# Antibody variants against a DUF1659 domain-containing protein

The target is a DUF1659 domain-containing protein from Bacillota.

Target sequence: MAVIATPVEATLQIVVQTGTGDNGRPITRTRSFRNLKTSAPDADVMEVAKALAGLQNYPVDSFRKVVEIELTEQ

Starting antibody Fv, numbered sequentially along each chain: VH: QITLKESGPTLVKPTQTLTLTCTVSGFLVKYHYIHWIRQPPGKALEWLGVITPKGETHYNAAFMSRLTITKDNSKNQVVLTMNNMDPVDTATYYCARVDFPIIALIYWGQGTLVTVSS VL: DIQMTQSPSSLSASVGDRVTITCKASQDVFGLLAWYQQKPGKAPKLLIYDASNRATGVPDRFSGSGYGTDFTFTISSLQPEDIATYFCQQDLFKTLTFGQGTKLEIK

In silico complex, binder last:
Amino acid sequence: MAVIATPVEATLQIVVQTGTGDNGRPITRTRSFRNLKTSAPDADVMEVAKALAGLQNYPVDSFRKVVEIELTEQ
Amino acid sequence: QITLKESGPTLVKPTQTLTLTCTVSGFLVKYHYIHWIRQPPGKALEWLGVITPKGETHYNAAFMSRLTITKDNSKNQVVLTMNNMDPVDTATYYCARVDFPIIALIYWGQGTLVTVSS
Amino acid sequence: DIQMTQSPSSLSASVGDRVTITCKASQDVFGLLAWYQQKPGKAPKLLIYDASNRATGVPDRFSGSGYGTDFTFTISSLQPEDIATYFCQQDLFKTLTFGQGTKLEIK
């Protein structure tokens, strides 16, 4: 029996700095962009991420891609 | 406890310059984004602009020709200046701040009504 | 600028009714939409952020849904204290924009 791993969802996350804590450290928040094509190359995802980051005022801390994978047996 | 309070004149004549001060407590403006929003009586909220922790500003294009936002970190204050006031600018003016981990305008001042009339 | 259009502009409902308000964005705002409650003479109060997340202390009867351009705010069982005007607000772009509001009255 083979186990098949199928990507079923992908979400782009843009972590932004939205303030500074009382101790001087940055406070971050994750902006989530669902319905990313699971087959999209990472270079294309990064291009979209940079464009979306440019629409808003918060500095970017990091970019993340979250992929949900369904496991099935054949 | 986090608070914001708007202060300044409540009556302004047409063509005059409005200056409002947002004084905050429970946090430092040095570290936060402070927004100004207004609401004409019975109408929708209008976002005016924001000042960032670094002191950079971003304004609504509809107001940017006559709007200035500044801050004084030592006094923990943010100041809104709006030139050439007109009766259509009659509104309640609010300053507001985001909270974390929620990015939305959670902390609002009580608002101050500014009436522009002869 | 992005336009946020709410429907209806006003409505009346009875205590216990399910109330639904919609908000349409002129451009894709993904899930970056908030809902506020404003009672007369008071500053707005955040109810829902990121389209569907309740802010701290907000009762379970308030909910939101939607993604992209079409959003829905629901009060599952209307209470007398829910008399207010409700606003949506997009938070994707540098300029924040608000819906024109929906005035809710109780009969």
């Amino acid at each position: 029996m083979a186990v098949i791993a199928t990507p079923v969802e992908a979400t782009l996350q843009i972590v932004v700095q939205t303030g500074t804590g009382d101790n001087g450290r940055p406070i971050t928040r994750t902006r989530s962009f669902r319905n990313l094509k699971t087959s999209a190359p990472d270079a294309d995802v990064m291009e979209v991420a940079k464009a979306l980051a440019g629409l808003q005022n918060y500095p970017v801390d990091s970019f993340r891609k979250v992929v949900e994978i369904e496991l099935t047996e054949q | 406890q986090i608070t914001l309070k708007e202060s300044g004149p409540t009556l302004v004549k047409p063509t005059q310059t409005l200056t409002l001060t947002c004084t905050v407590s429970g946090f430092l403006v040095k570290y936060h984004y402070i927004h100004w929003i207004r609401q004409p009586p019975g109408k929708a909220l209008e976002w005016l602009g924001v000042i960032t922790p670094k002191g950079e500003t971003h304004y609504n294009a509809a107001f940017m020709s006559r709007l200035t936002i500044t801050k004084d970190n030592s006094k923990n204050q943010v100041v809104l200046t709006m030139n050439n006031m007109d009766p259509v600018d009659t509104a309640t003016y609010y300053c507001a701040r985001v909270d974390f981990p929620i990015i939305a305008l959670i902390y609002w001042g009580q608002g101050t009504l500014v009436t522009v009339s002869s | 600028d992005i336009q946020m259009t709410q429907s209806p502009s006003s409505l009346s409902a009875s205590v216990g009714d399910r109330v639904t308000i919609t908000c349409k964005a002129s451009q894709d705002v993904f899930g970056l939409l908030a809902w506020y409650q404003q009672k007369p003479g008071k500053a707005p109060k955040l109810l829902i952020y990121d389209a569907s997340n309740r802010a701290t202390g907000v009762p379970d009867r308030f909910s939101g849904s939607g993604y992209g351009t079409d959003f829905t705010f629901t009060i599952s069982s209307l209470q007398p204290e829910d008399i207010a005007t409700y606003f949506c607000q997009q938070d994707l772009f540098k300029t924040l924009t608000f819906g024109q509001g929906t005035k809710l009255e109780i009969k």

All structures and binding outcomes here are computed predictions, not measurements.

## Variant 1: VH F100W

What happens when VH Phe100, in CDR-H3, becomes the larger tryptophan?

Result: Predicted binding is weaker, so the starting design remains the current lead. Phenylalanine rests against target Thr18, Gly19 and Ile27. Tryptophan may be too bulky here, but this variant has no reliable modelled complex to confirm that.

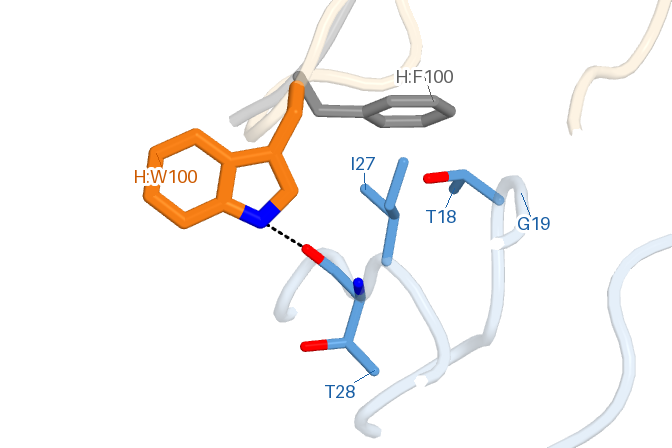
VH F100W near target Thr18, Gly19 and Ile27, with the old side chain gray, the new one orange and target residues blue. Only one of the repeated predictions is pictured each time, with dashes for its possible hydrogen bonds; the text follows the consensus of the predictions, so the two can differ.

## Variant 2: VH Y33E

Can negatively charged glutamate replace VH Tyr33 in CDR-H1?

Result: Computed binding goes down, and tyrosine stays. It lies against target Thr18 and Tyr58. The variant cannot be placed on the target with confidence, so lost aromatic packing is only a likely explanation.

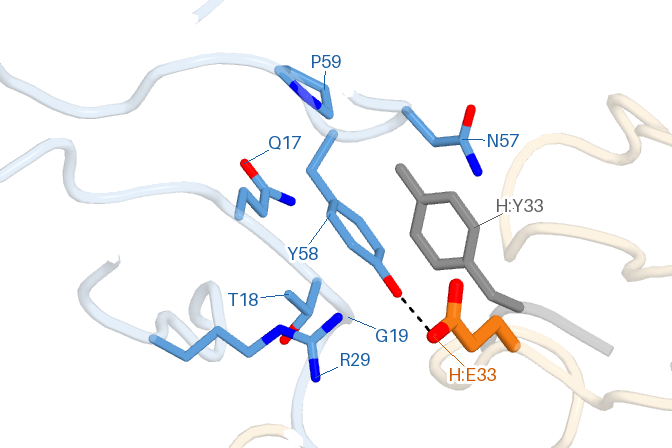
VH Y33E near target Thr18, Asn57 and Tyr58.

## Variant 3: VH Y31S

What does a small serine do in place of VH Tyr31 in CDR-H1?

Result: Predicted binding is about the same, and the mutation is not kept. Both residues touch target Thr20 and form a backbone-to-backbone hydrogen bond with it. Serine adds a side-chain hydrogen bond to that backbone without a net gain. The ring appears dispensable.

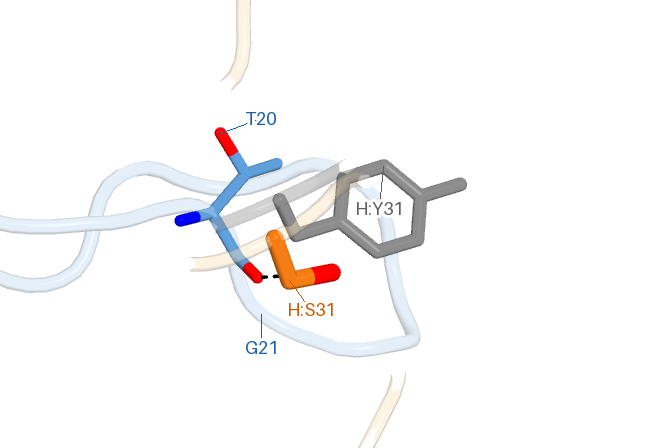
VH Y31S beside target Thr20 and Gly21.

## Variant 4: VL L32F

How does phenylalanine compare with VL Leu32 in CDR-L1?

Result: Computed binding goes up, and this variant becomes the current lead. Like leucine, phenylalanine contacts target Arg31 and Phe33. Its flat ring probably fits better against arginine's planar end and the aromatic neighbour, outweighing the lost contact between VL Leu92 and target Leu55.

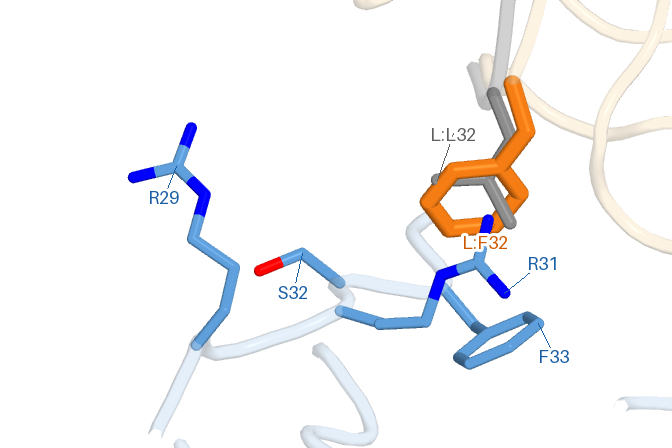
VL L32F beside target Arg31 and Phe33.

## Variant 5: VH Y31N

What if VH Tyr31 becomes asparagine, with its polar amide?

Result: The predicted effect is positive, and Y31N joins VL L32F in the lead. In the preceding lead, tyrosine only leans on target Thr20. Asparagine keeps that contact, restores the backbone hydrogen bond seen in the starting design, and hydrogen-bonds to target Asp22. These polar contacts plausibly explain the gain.

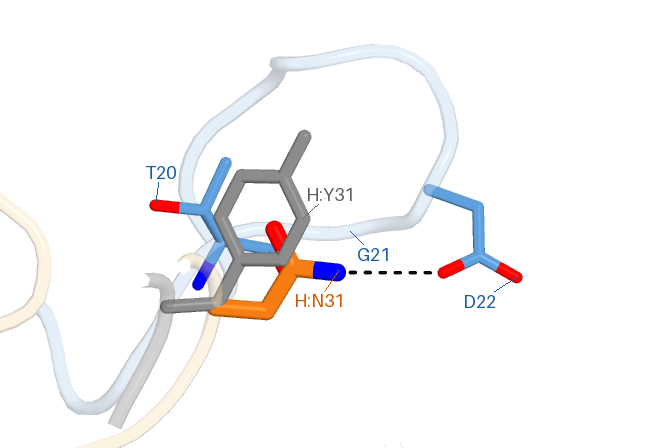
VH Y31N near target Thr20, Gly21 and Asp22.

## Variant 6: VH F100Q

Can flexible, polar glutamine stand in for VH Phe100?

Result: Computed binding is essentially unchanged, and the lead keeps phenylalanine. Glutamine still touches target Gly19 and Ile27, while simple packing against target Thr18 replaces a backbone hydrogen bond. An aromatic ring seems unnecessary here.

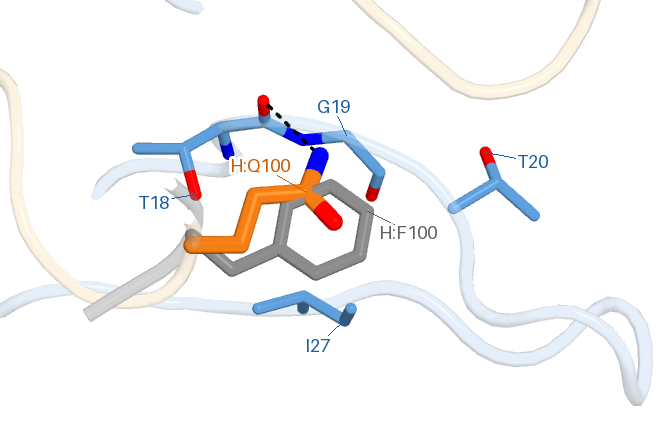
VH F100Q near target Thr18, Gly19 and Ile27.

## Variant 7: VH F100G

What happens when VH Phe100 becomes glycine, which has no side chain?

Result: Predicted binding is stronger, and F100G is carried forward. Glycine keeps the backbone hydrogen bond to target Thr18 but gives up contact with target Gly19 and Ile27. Neighbouring VH Pro101 now meets Ile27, suggesting that the extra room or flexibility lets the loop settle better. The gain comes even though VH Asn31 loses its hydrogen bond to target Asp22.

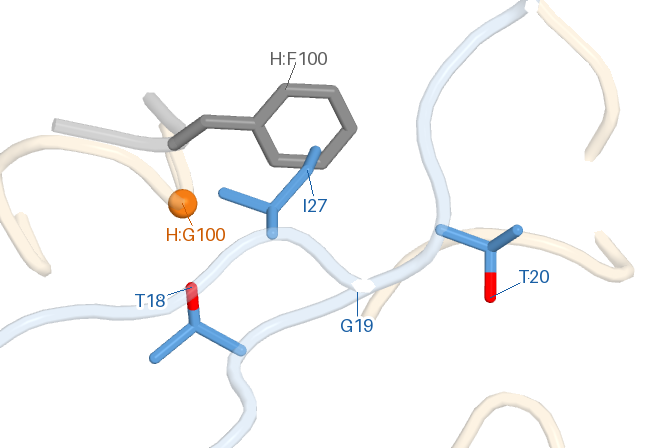
VH F100G near target Thr18, Gly19 and Ile27.

## Variant 8: VH G100Y

How does the loop respond to tyrosine in place of VH Gly100?

Result: Computed binding goes down sharply, so glycine stays. Tyrosine reaches target Ile27, but VH Pro101 loses its contact there, and the backbone hydrogen bond to target Thr18 disappears. The ring probably pushes the loop out of the arrangement that glycine allows.

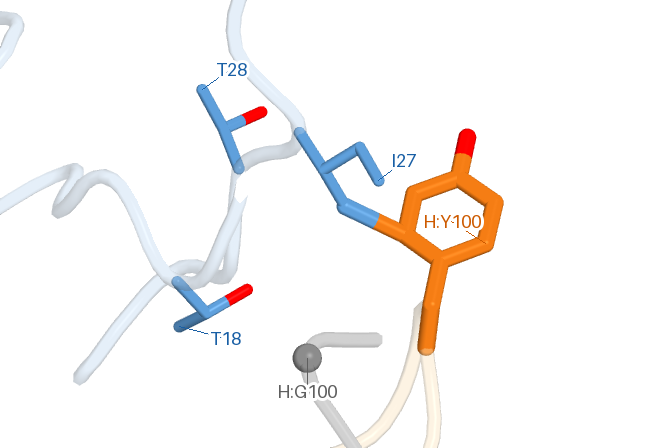
VH G100Y near target Thr18, Ile27 and Thr28.

## Variant 9: VH I102W

What does tryptophan do at VH Ile102 in CDR-H3?

Result: The predicted effect is negative, and the lead is unchanged. Isoleucine only grazes target Arg29, whereas tryptophan lies against it. However, VH Pro101 loses contact with target Ile27, so the added bulk may cost more nearby than it gains locally.

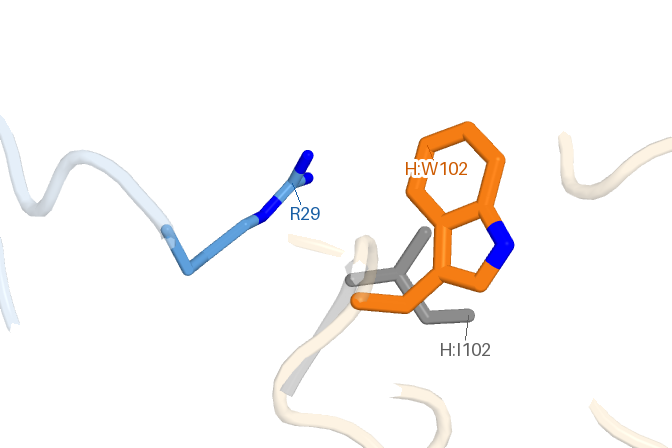
VH I102W beside target Arg29.

## Variant 10: VH Y33R

How does positively charged arginine fare in place of VH Tyr33?

Result: Predicted binding is weaker, and tyrosine is retained. Arginine keeps contact with target Tyr58 and hydrogen-bonds to the backbone and side chain of target Asn57. Packing against target Thr18 is lost, as is the contact of VL Lys94 with Asn57. The new bonds apparently cannot replace the ring's fit.

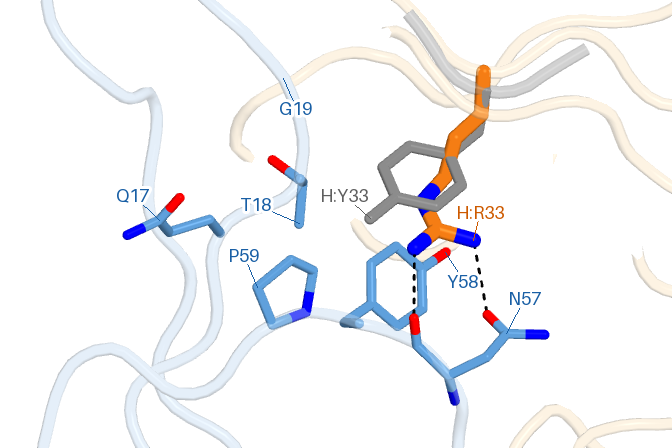
VH Y33R near target Thr18, Asn57 and Tyr58.

## Variant 11: VH I102Y

What if VH Ile102 becomes tyrosine?

Result: Computed binding goes down, and isoleucine stays. Both residues merely brush target Arg29. As with tryptophan, VH Pro101 loses contact with target Ile27, which suggests that large rings here disturb the loop.

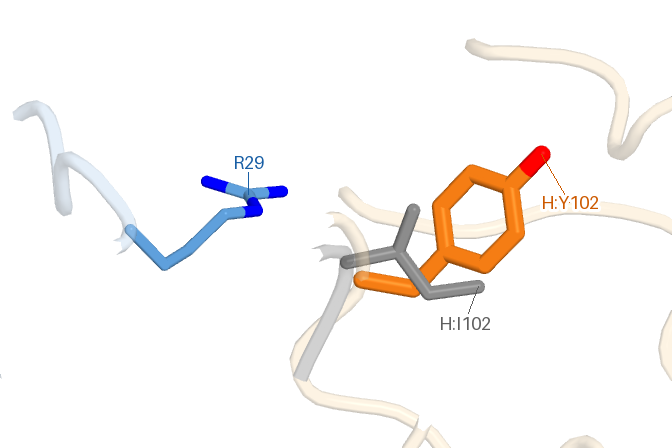
VH I102Y beside target Arg29.

## Variant 12: VL F30E

Can glutamate take over from VL Phe30 in CDR-L1?

Result: The mutation has a negative predicted effect and is set aside. Phenylalanine touches target Phe33 and Leu52, while glutamate reaches only Phe33. A charged group is probably a poor match for this hydrophobic patch between strand and helix.

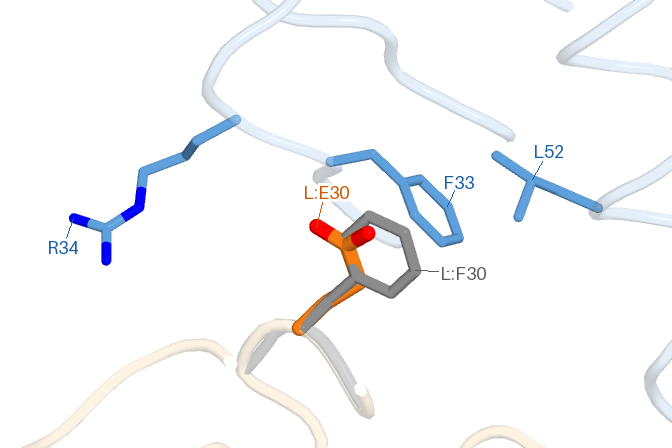
VL F30E near target Phe33, Arg34 and Leu52.

## Variant 13: VH P101Y

What follows from exchanging the rigid VH Pro101 in CDR-H3 for tyrosine?

Result: The predicted effect is neutral, and proline stays. Either residue sits against target Ile27 and makes a backbone hydrogen bond to target Arg29. Those contacts may matter more than which side chain is present.

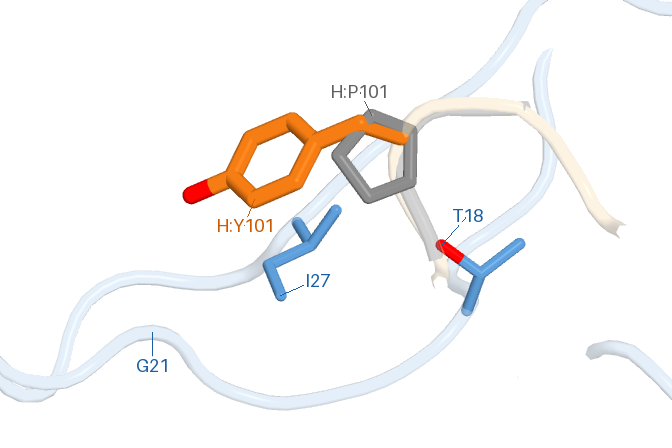
VH P101Y near target Thr18, Gly21 and Ile27.

## Variant 14: VL F93M

How does methionine compare with VL Phe93 in CDR-L3?

Result: Computed binding holds about level, so the lead stands. Methionine preserves the contact with target Leu55, although VL Leu92 no longer touches target Phe33. A flexible hydrophobic chain seems to serve as well as a ring.

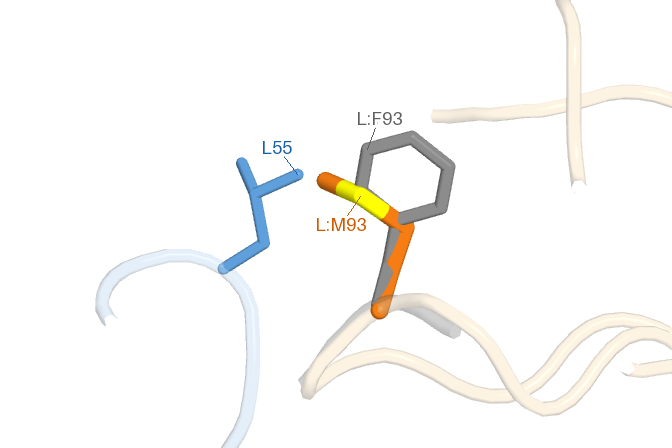
VL F93M beside target Leu55.

## Variant 15: VL N53D

What happens when VL Asn53, in CDR-L2, becomes negatively charged aspartate?

Result: Predicted binding is much the same, and asparagine is kept. Both residues make only glancing contact with target Arg29. No salt bridge forms, perhaps because the position is too peripheral for the charges to pair.

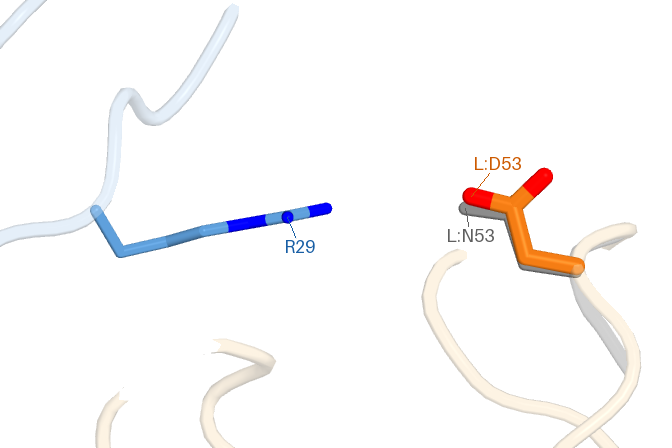
VL N53D beside target Arg29.

## The final design: VH Y31N, VH F100G and VL L32F

Variant 7, which combines these mutations, is the best overall. Its predicted binding is far stronger than that of the starting design, and its interface is modelled with confidence.

Final sequence: VH: QITLKESGPTLVKPTQTLTLTCTVSGFLVKNHYIHWIRQPPGKALEWLGVITPKGETHYNAAFMSRLTITKDNSKNQVVLTMNNMDPVDTATYYCARVDGPIIALIYWGQGTLVTVSS VL: DIQMTQSPSSLSASVGDRVTITCKASQDVFGFLAWYQQKPGKAPKLLIYDASNRATGVPDRFSGSGYGTDFTFTISSLQPEDIATYFCQQDLFKTLTFGQGTKLEIK

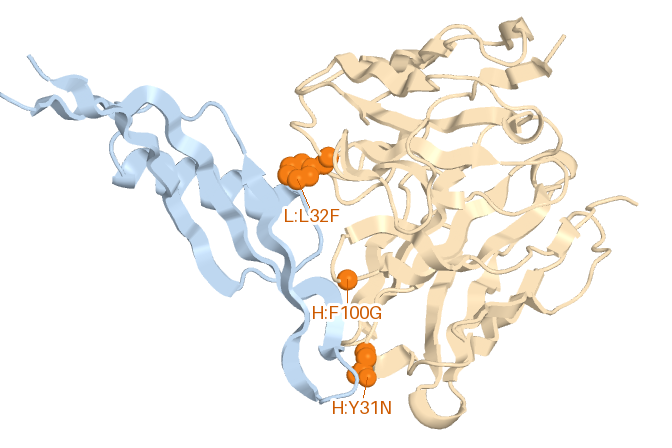
The final complex, with the target pale blue, the antibody pale orange and the side chains that differ from the start as orange spheres.

## What this target wants from a binder

In VH, the predictions favor a CDR-H3 with glycine at 100, whose backbone bonds to target Thr18, and proline or tyrosine at 101 against target Ile27. VH Ile103, never varied, contacts target Thr18, Arg29, Arg31 and Tyr58. In CDR-H1, they favor asparagine at 31 beside target Thr20, and tyrosine at 33 against target Thr18 and Tyr58.

In VL, the predictions favor hydrophobic cover: phenylalanine at 30 and 32 over target Arg31, Phe33 and Leu52, and phenylalanine or methionine at 93 against target Leu55. Other modelled contacts remain untested. VL Asp50 forms a salt bridge with target Arg29, while VL Tyr67, Asp91 and Lys94 make backbone-mediated hydrogen bonds with target Arg34, Arg31 and Leu55, respectively.

The predictions disfavor large rings at VH 100 and 102, glutamate or arginine at VH 33, and glutamate at VL 30. Any new contact needs to be weighed against the neighbouring contacts it displaces.